# Side-chain changes in an antibody Fv modelled against a MerR family regulator

Target, a bacterial MerR family transcriptional regulator: MTTKRLEQIMMRLPGLNLPERSEYVAWAQLVELTSIEPAQVAELVDLGWITPARTGASEYLFRLRDVYRIHKLMRLVKDLDISFGGGSIIVDLLERIEELEKEIVELRRLV

Starting antibody Fv: VH: QITLKESGPTLVKPTQTLTLTCTFSGFLSTGGKLDFSWIRQPPGKALEWLASIYADGEKVYNPSLKSRLTVTKDTSKNQVVLTMTNMDPVDTATYYCARLLFGYFSYWGQGTLVTVSS VL: DIQMTQSPSSLSTSVGDRVTITCRASQDIDDYLAWYQQKPGKAPKLLIYDASTLKSGVASRFSGSGSGTDFTFTISSLQPEDVATYFCQQAKSDSLTFGQGTKLEIK

The two are predicted to dock like this:
């Protein structure tokens, strides 16, 4: 993530988005919604699975899409008793399946 | 386990072009979502940042070396490639690739020493 | 370019002593500063980012402080394995720059 890209995100967020209408959430909301721990989030960021936006000194925003991905991951790890790494792959595959199913529906409408 | 590994020639003659490849693995994302940088360190001297390549394809170069540097990324091969033209003995250094995260270098390759001499 | 001036250039002290290294930026960089440890023949290792945040897995004897232009890196009680060269690095600009390094030795 570049400094220029972070500045563009900041310009969008402070002046235009209310918290309840934002496609981004702050750290406190992420924890409330997903029950993820700080060390787990740091690992996912390090590994490149999620990429939060940095808006200031130790201030990070998370995309709503990534909040849903984290929620699914936490459920898979708990419900299936699988590794964090295994769960992340499954979440990505499920997202790809969903994308392909939407493409099939769209293609059928064009026939 | 995250790894980065630099590969390329260890000896280059003056005026030749250096090409170094960084192969990365162990990330939970495709290389297209990752940022990387190249840094060098002459023996016994300070680190010098050379170039960064971002997930969106943006590239930033050290202004003092910009005319000699090209960085590219091949996400299908998990590779980042640095090209540096017109090599000179003063360019003798250990060259590192690193994972760039919020402007910091969270993971580094082992480095490769490149010697420029006749 | 943002210049990073690091001091001292070298330091020799005893096991158990408190070590302090400073880094000064030529302009305000907020808290966009990292500290690295580099042992001979090895790549640098990130210890601290955002001026004061300890990277996961790094010993708690390491700490960082400061904002703006003046930054401090501290080892609360020096251990034998801490012999290394330490570097600061600014991340305010996309044109990243490092301090010249501080070589730390044990008496």
């Amino acid at each position: 993530m570049t400094t220029k890209r972070l500045e563009q995100i900041m310009m969008r967020l402070p002046g235009l988005n209310l918290p309840e209408r934002s496609e981004y959430v702050a750290w406190a909301q992420l924890v409330e919604l997903t029950s993820i721990e700080p060390a787990q989030v740091a690992e996912l960021v390090d590994l490149g699975w999620i990429t939060p936006a940095r808006t200031g000194a130790s201030e990070y925003l998370f995309r709503l899409r990534d909040v849903y991905r984290i929620h699914k991951l936490m459920r898979l790890v708990k419900d299936l008793d699988i590794s964090f790494g295994g769960g992340s792959i499954i979440v990505d595959l499920l997202e790809r399946i969903e994308e392909l199913e939407k493409e099939i529906v769209e293609l059928r409408r064009l026939v | 386990q995250i790894t980065l590994k630099e590969s390329g020639p260890t000896l280059v003659k003056p005026t030749q072009t250096l090409t170094l490849t960084c192969t990365f693995s162990g990330f939970l994302s495709t290389g297209g979502k990752l940022d990387f940088s190249w840094i060098r360190q002459p023996p016994g001297k300070a680190l010098e940042w050379l170039a960064s390549i971002y997930a969106d394809g943006e590239k930033v170069y050290n202004p003092s070396l910009k005319s000699r540097l090209t960085v590219t990324k091949d996400t299908s091969k998990n590779q980042v490639v640095l090209t540096m033209t017109n090599m000179d003995p003063v360019d003798t250094a250990t060259y590192y690739c690193a994972r760039l995260l919020f402007g910091y270098f969270s993971y580094w390759g082992q480095g490769t020493l490149v010697t420029v001499s006749s | 370019d943002i210049q990073m001036t690091q001091s001292p250039s070298s330091l020799s002290t005893s096991v158990g002593d408190r070590v302090t290294i400073t880094c000064r930026a030529s302009q305000d960089i907020d808290d966009y500063l990292a500290w690295y440890q580099q042992k001979p023949g090895k790549a640098p290792k990130l210890l601290i980012y955002d001026a004061s945040t300890l990277k996961s897995g790094v010993a708690s004897r390491f700490s960082g402080s400061g904002s703006g232009t003046d930054f401090t890196f501290t080892i609360s009680s020096l251990q034998p394995e801490d012999v290394a060269t330490y570097f600061c690095q600014q991340a305010k600009s996309d044109s990243l720059t490092f301090g010249q390094g501080t070589k730390l030795e044990i008496k």

Binder residues are labelled HC (heavy chain) or LC (light chain) and numbered sequentially along each chain. All structures and binding outcomes were computed, and none rests on an affinity measurement.

The site included the target's helical residues Val45, Asp46 and Leu47, the following loop, and strands bearing Arg54 and Tyr60. In the starting model, CDR-H1 lay against target Leu47 to Trp49, while CDR-H3 reached from Val45 and Asp46 across to Pro52, Arg54 and Tyr60. LC Asp31 and Asp50 formed salt bridges with target Arg54, as did LC Lys55 with target Asp46. Each round was compared with the parent sequence, the best design up to that point.

## 1. HC R99F

HC R99F, in CDR-H3, was predicted to weaken binding greatly. HC Arg99 had hydrogen-bonded to the backbone of target Val45 and Asp46, and the variant could not be placed reliably on the target. A phenyl ring cannot donate such bonds, which probably accounted for the loss. The change was discarded.

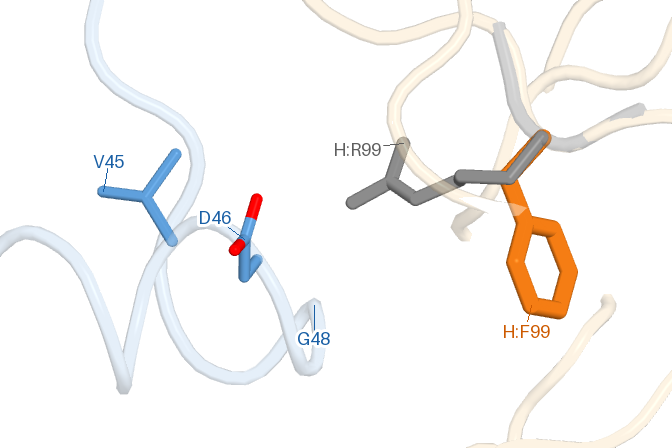
HC R99F laid onto the parent pose near target Val45, Asp46 and Gly48, with the old side chain gray, the new one orange and target residues blue. Only one of the repeated predictions is pictured each time, with dashes for its possible hydrogen bonds; the text goes by what most predictions agree on, which may be fewer bonds.

## 2. LC D94H

LC D94H was computed to be essentially neutral and was not retained. Neither aspartate nor histidine at this CDR-L3 position held a persistent target contact. Elsewhere, HC Lys33 no longer sat near the like-charged target Arg65, but this brought no evident benefit.

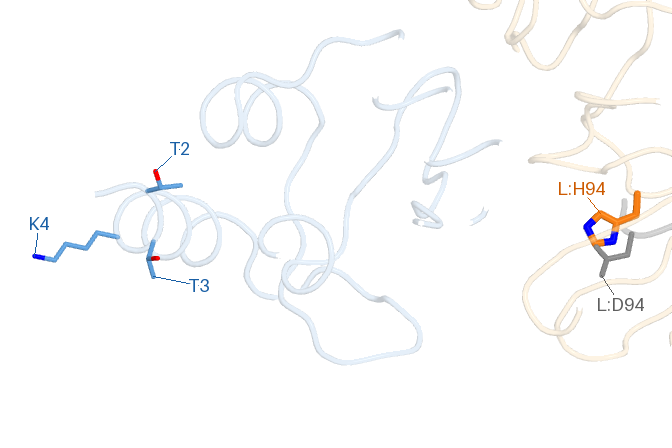
LC D94H with target Thr2, Thr3 and Lys4.

## 3. HC L28I + S29A + S106N

Together, HC L28I + S29A + S106N were computed to be highly unfavorable and were dropped. In CDR-H1, Leu28 had packed against target Leu47 and Trp49 and shared a backbone hydrogen bond with Leu47, while HC Ser29 had bonded to the backbone of target Gly48. HC Ser106, in CDR-H3, had only grazed target Asp46.

No dependable binding mode emerged. A β-branched isoleucine may have distorted the backbone pairing, and alanine lacks serine's hydroxyl, but the individual effects could not be separated.

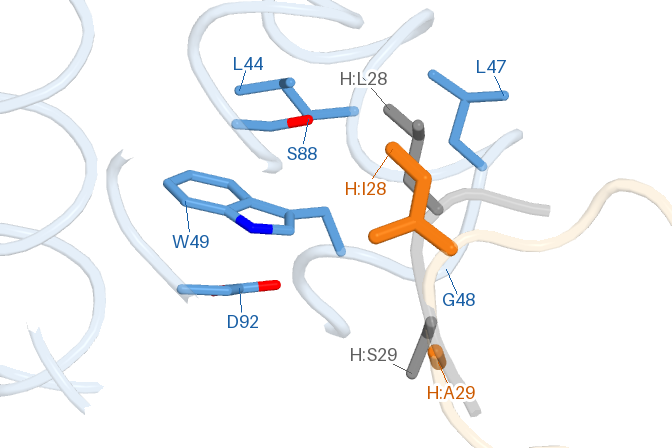
HC L28I + S29A with target Leu44, Leu47, Gly48, Trp49, Ser88 and Asp92.

## 4. HC Y54R

Predicted binding was about the same with HC Y54R, so the parent sequence stood. Neither side chain at this CDR-H2 position engaged the target consistently. LC Tyr32 gained packing against target Ala57 and a hydrogen bond to its backbone, and HC Lys33 again parted from target Arg65, without a net advantage.

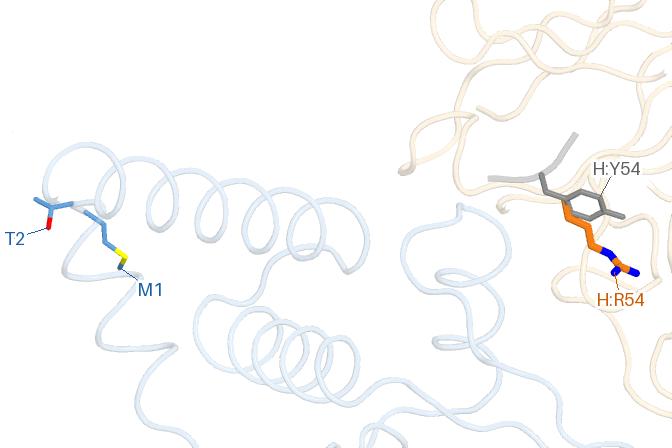
HC Y54R with target Met1 and Thr2.

## 5. LC D31T

LC D31T, in CDR-L1, was predicted to strengthen binding and entered the parent sequence. The aspartate had formed a salt bridge with target Arg54 and touched Ala57, whereas threonine made no lasting contact.

The binder shifted, however. Target Arg54 lost its packing with HC Phe102 and LC Tyr32, and instead met HC Tyr54 and formed a salt bridge with HC Glu58. HC Lys33 left the vicinity of target Arg65 and gained a backbone hydrogen bond with Thr51. Giving up one salt bridge apparently allowed a better overall arrangement.

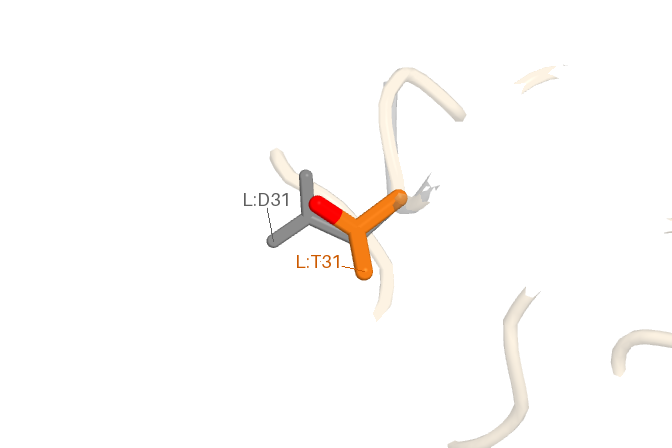
LC D31T, with the old binder laid onto the new pose and no target residue near enough to draw.

## 6. HC F102R

HC F102R was computed to be unfavorable and was set aside. The CDR-H3 phenylalanine had covered target Ala42, Val45, Pro52 and Tyr60, of which arginine retained only Tyr60. A charged side chain probably suited this largely nonpolar patch poorly. Other losses included the bond from HC Lys33 to target Thr51 and the salt bridge from HC Arg99 to target Asp46.

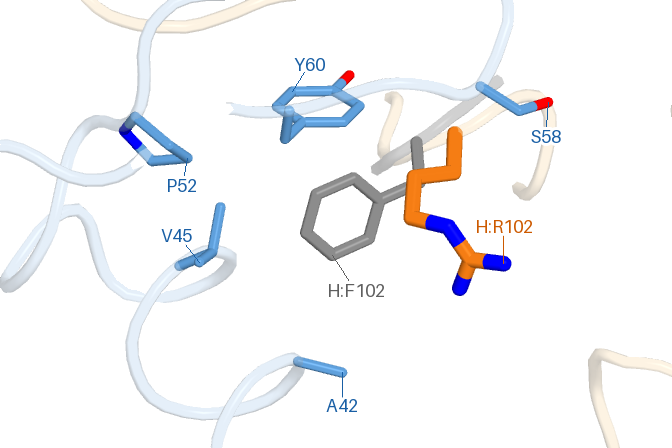
HC F102R with target Ala42, Val45, Pro52, Ser58 and Tyr60.

## 7. HC L101H + LC S93I

The pair HC L101H + LC S93I was predicted to weaken binding and was not kept. HC Leu101, in CDR-H3, had rested on target Val45 and Asp46, while LC Ser93, in CDR-L3, had only brushed Ala57. The variant's placement was uncertain. Polar histidine may have fitted the helix less well than leucine, although a contribution from the LC change could not be excluded.

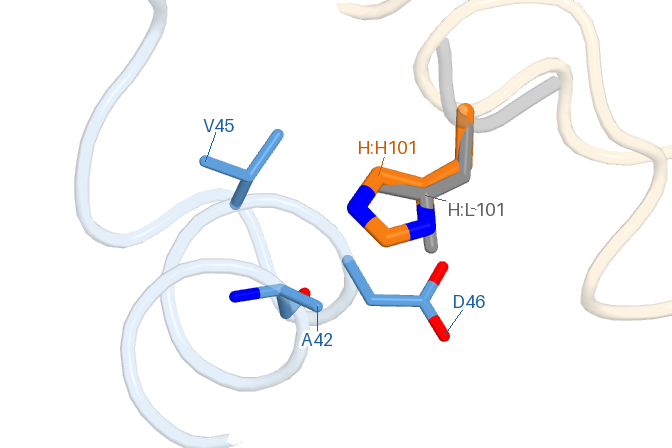
HC L101H with target Ala42, Val45 and Asp46.

## 8. HC R99Y

HC R99Y was computed to be strongly unfavorable, leaving arginine in place. In this parent sequence, HC Arg99 had supplemented its bonds to the target backbone with packing and a salt bridge at Asp46. Tyrosine, like phenylalanine, gave no credible complex, suggesting that a hydroxyl on a rigid ring could not replace a flexible, positively charged donor.

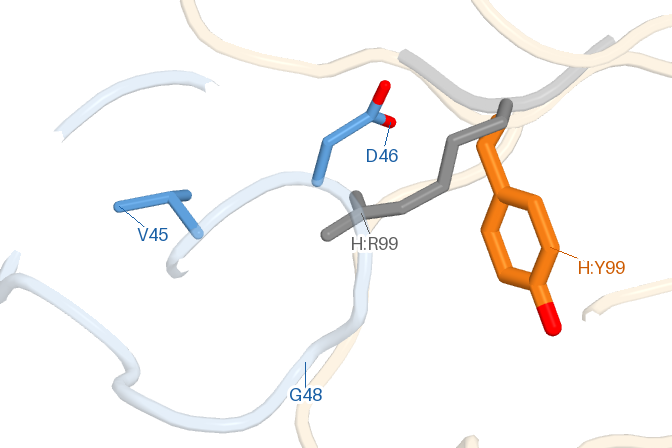
HC R99Y laid onto the parent pose, with target Val45, Asp46 and Gly48.

## 9. HC Y54E + HC L101Y + LC Y49V

Combining HC Y54E + HC L101Y + LC Y49V was predicted to weaken binding sharply, and the set was rejected. HC Tyr54 had contacted target Arg54, HC Leu101 had met Val45 and Asp46, and the LC framework residue Tyr49 had leaned on Ala42. The new complex was too uncertain for contacts to be assigned. Crowding at HC 101 or reduced coverage at LC 49 were plausible causes, but neither was tested alone.

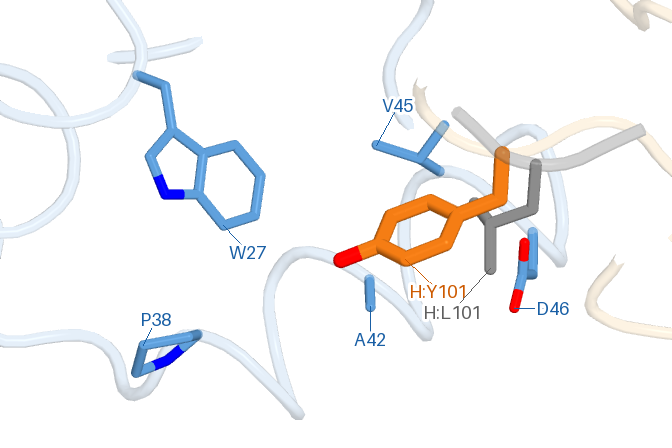
HC L101Y with target Trp27, Pro38, Ala42, Val45 and Asp46.

## 10. HC F27H + LC Y49M

HC F27H + LC Y49M was computed to be unfavorable and went no further. LC Met49 preserved the contact with target Ala42. In CDR-H1, His27 lost the packing that phenylalanine had made against target Leu47, and the adjacent backbone bond from HC Leu28 disappeared. This pointed to a loosened CDR-H1, without proving which change was responsible.

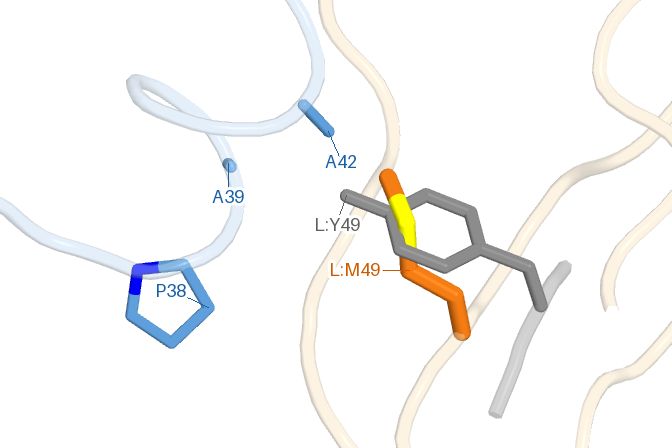
LC Y49M with target Pro38, Ala39 and Ala42.

## 11. HC K33D + LC Y32S

HC K33D + LC Y32S was computed to be favorable, and both changes were carried forward. In CDR-H1, Asp33 still touched target Thr51 but lacked the earlier backbone hydrogen bond. In CDR-L1, Ser32 gave up tyrosine's contact with target Ser58. These losses did not explain the gain. Aspartate might have better suited a region near target Arg65, but its effect was not isolated.

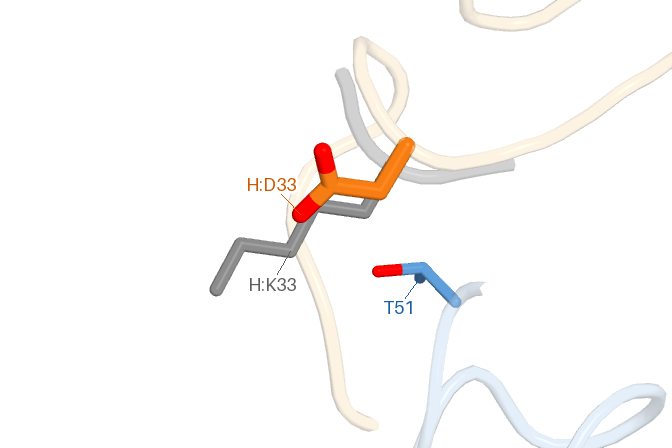
HC K33D with target Thr51.

## 12. LC T31D

The reversion LC T31D was predicted to weaken binding substantially, so threonine stayed. Threonine had made no stable contact; the restored aspartate touched target Ala57 without recovering its salt bridge to Arg54. An uncompensated charge at the interface may have been costly, although the contacts alone did not explain so large an effect.

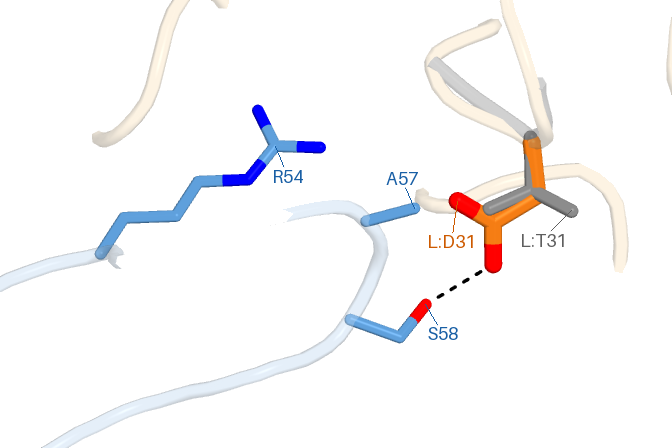
LC T31D, with the old binder laid onto the new pose beside target Arg54, Ala57 and Ser58.

## 13. HC S29G + LC Y49F + LC D94W

HC S29G + LC Y49F + LC D94W left predicted binding roughly unchanged and was not adopted. HC Gly29 lost serine's hydrogen bond and packing at target Gly48, while LC Phe49 remained against Ala42. LC Asp94 had by now acquired a salt bridge with target Arg54, which tryptophan forfeited without finding a steady partner. Gains elsewhere may have compensated: HC Ile2 and Phe27 reached target Asp46, and HC Asp56 paired with Arg54.

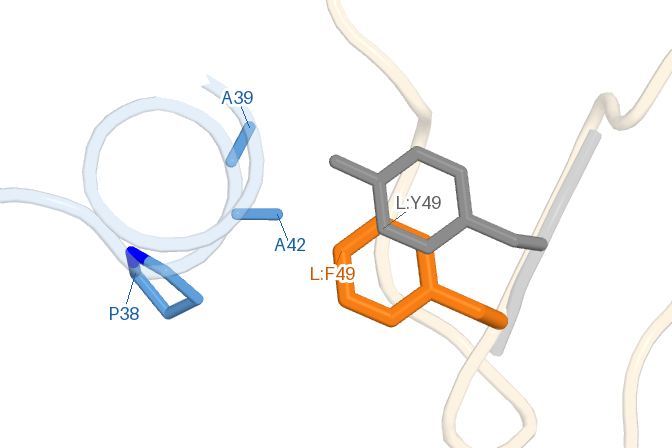
LC Y49F with target Pro38, Ala39 and Ala42.

## 14. HC D33L

HC D33L was computed to be very unfavorable and was discarded. Aspartate had lain against target Thr51, whereas the leucine variant had no well-defined position on the target. Because both lysine and aspartate had supported a complex, this position seemed to prefer a polar side chain to a hydrophobic one.

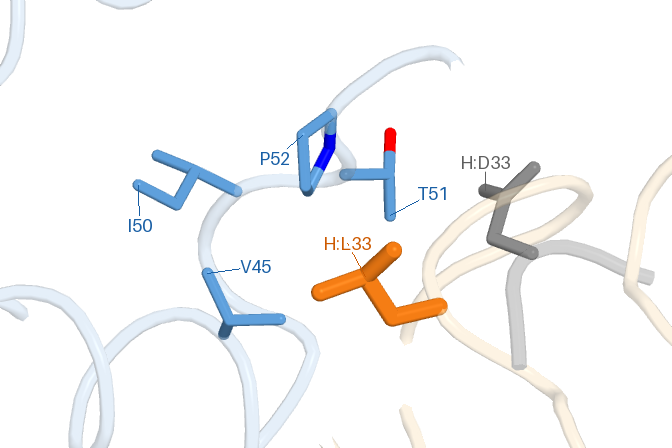
HC D33L laid onto the parent pose, with target Val45, Ile50, Thr51 and Pro52.

## 15. HC Y54E + LC Y49F + LC D94W

HC Y54E + LC Y49F + LC D94W was predicted to strengthen binding, and all three changes were kept. HC Glu54 replaced tyrosine's packing with a salt bridge to target Arg54. LC Trp94 exchanged aspartate's salt bridge for packing across target Arg54, Gly56 and Ala57, and LC Phe49 held on to Ala42. HC Ile2 and Phe27 gained contact with target Asp46, while HC Asp33 left Thr51 and HC Glu58 and Arg99 lost their salt bridges.

Glutamate and tryptophan may have complemented each other, one pairing with the arginine's charge and the other covering its surface. No single change could be credited, because round 13 shared both LC changes but also removed HC Ser29.

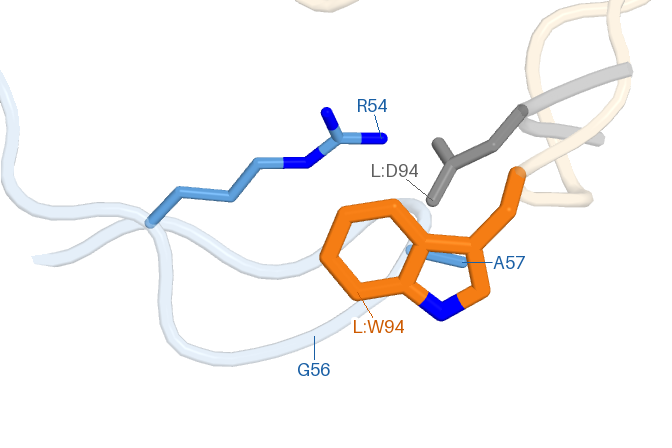
LC D94W with target Arg54, Gly56 and Ala57.

## Resulting design and target preferences

The best design came from round 15 and carried HC K33D + Y54E and LC D31T + Y32S + Y49F + D94W. It was predicted to bind far more strongly than the starting Fv, with moderate confidence in the modelled interface.

Final sequence: VH: QITLKESGPTLVKPTQTLTLTCTFSGFLSTGGDLDFSWIRQPPGKALEWLASIEADGEKVYNPSLKSRLTVTKDTSKNQVVLTMTNMDPVDTATYYCARLLFGYFSYWGQGTLVTVSS VL: DIQMTQSPSSLSTSVGDRVTITCRASQDIDTSLAWYQQKPGKAPKLLIFDASTLKSGVASRFSGSGSGTDFTFTISSLQPEDVATYFCQQAKSWSLTFGQGTKLEIK

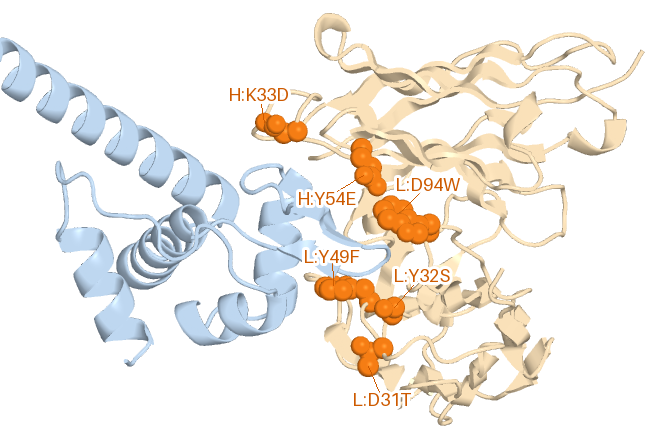
The whole final complex, with the target pale blue, the binder pale orange and side chains that differ from the start as orange spheres.

The predictions favored a binder anchored on target Val45 to Gly48. HC Arg99 supplied hydrogen bonds to the backbone there, and LC Lys55 and HC Ser106 were polar partners for target Asp46. HC Phe27 and Leu28 provided hydrophobic cover for target Leu47, with the small hydroxyl side chain of HC Ser29 at Gly48. Nonpolar HC Leu101 and Phe102 suited the patch formed by target Ala42, Val45, Pro52, Tyr60 and Phe62, flanked by an aromatic residue at LC 49. Around target Arg54, the preferred combination was an acid at HC 54 with tryptophan at LC 94, alongside small, neutral residues at LC 31 and 32.

The predictions disfavored aromatic rings at HC 99, arginine at HC 102, leucine at HC 33 and aspartate at LC 31. They also argued against replacing HC Phe27, Leu28 or Leu101, though only on the evidence of combined changes.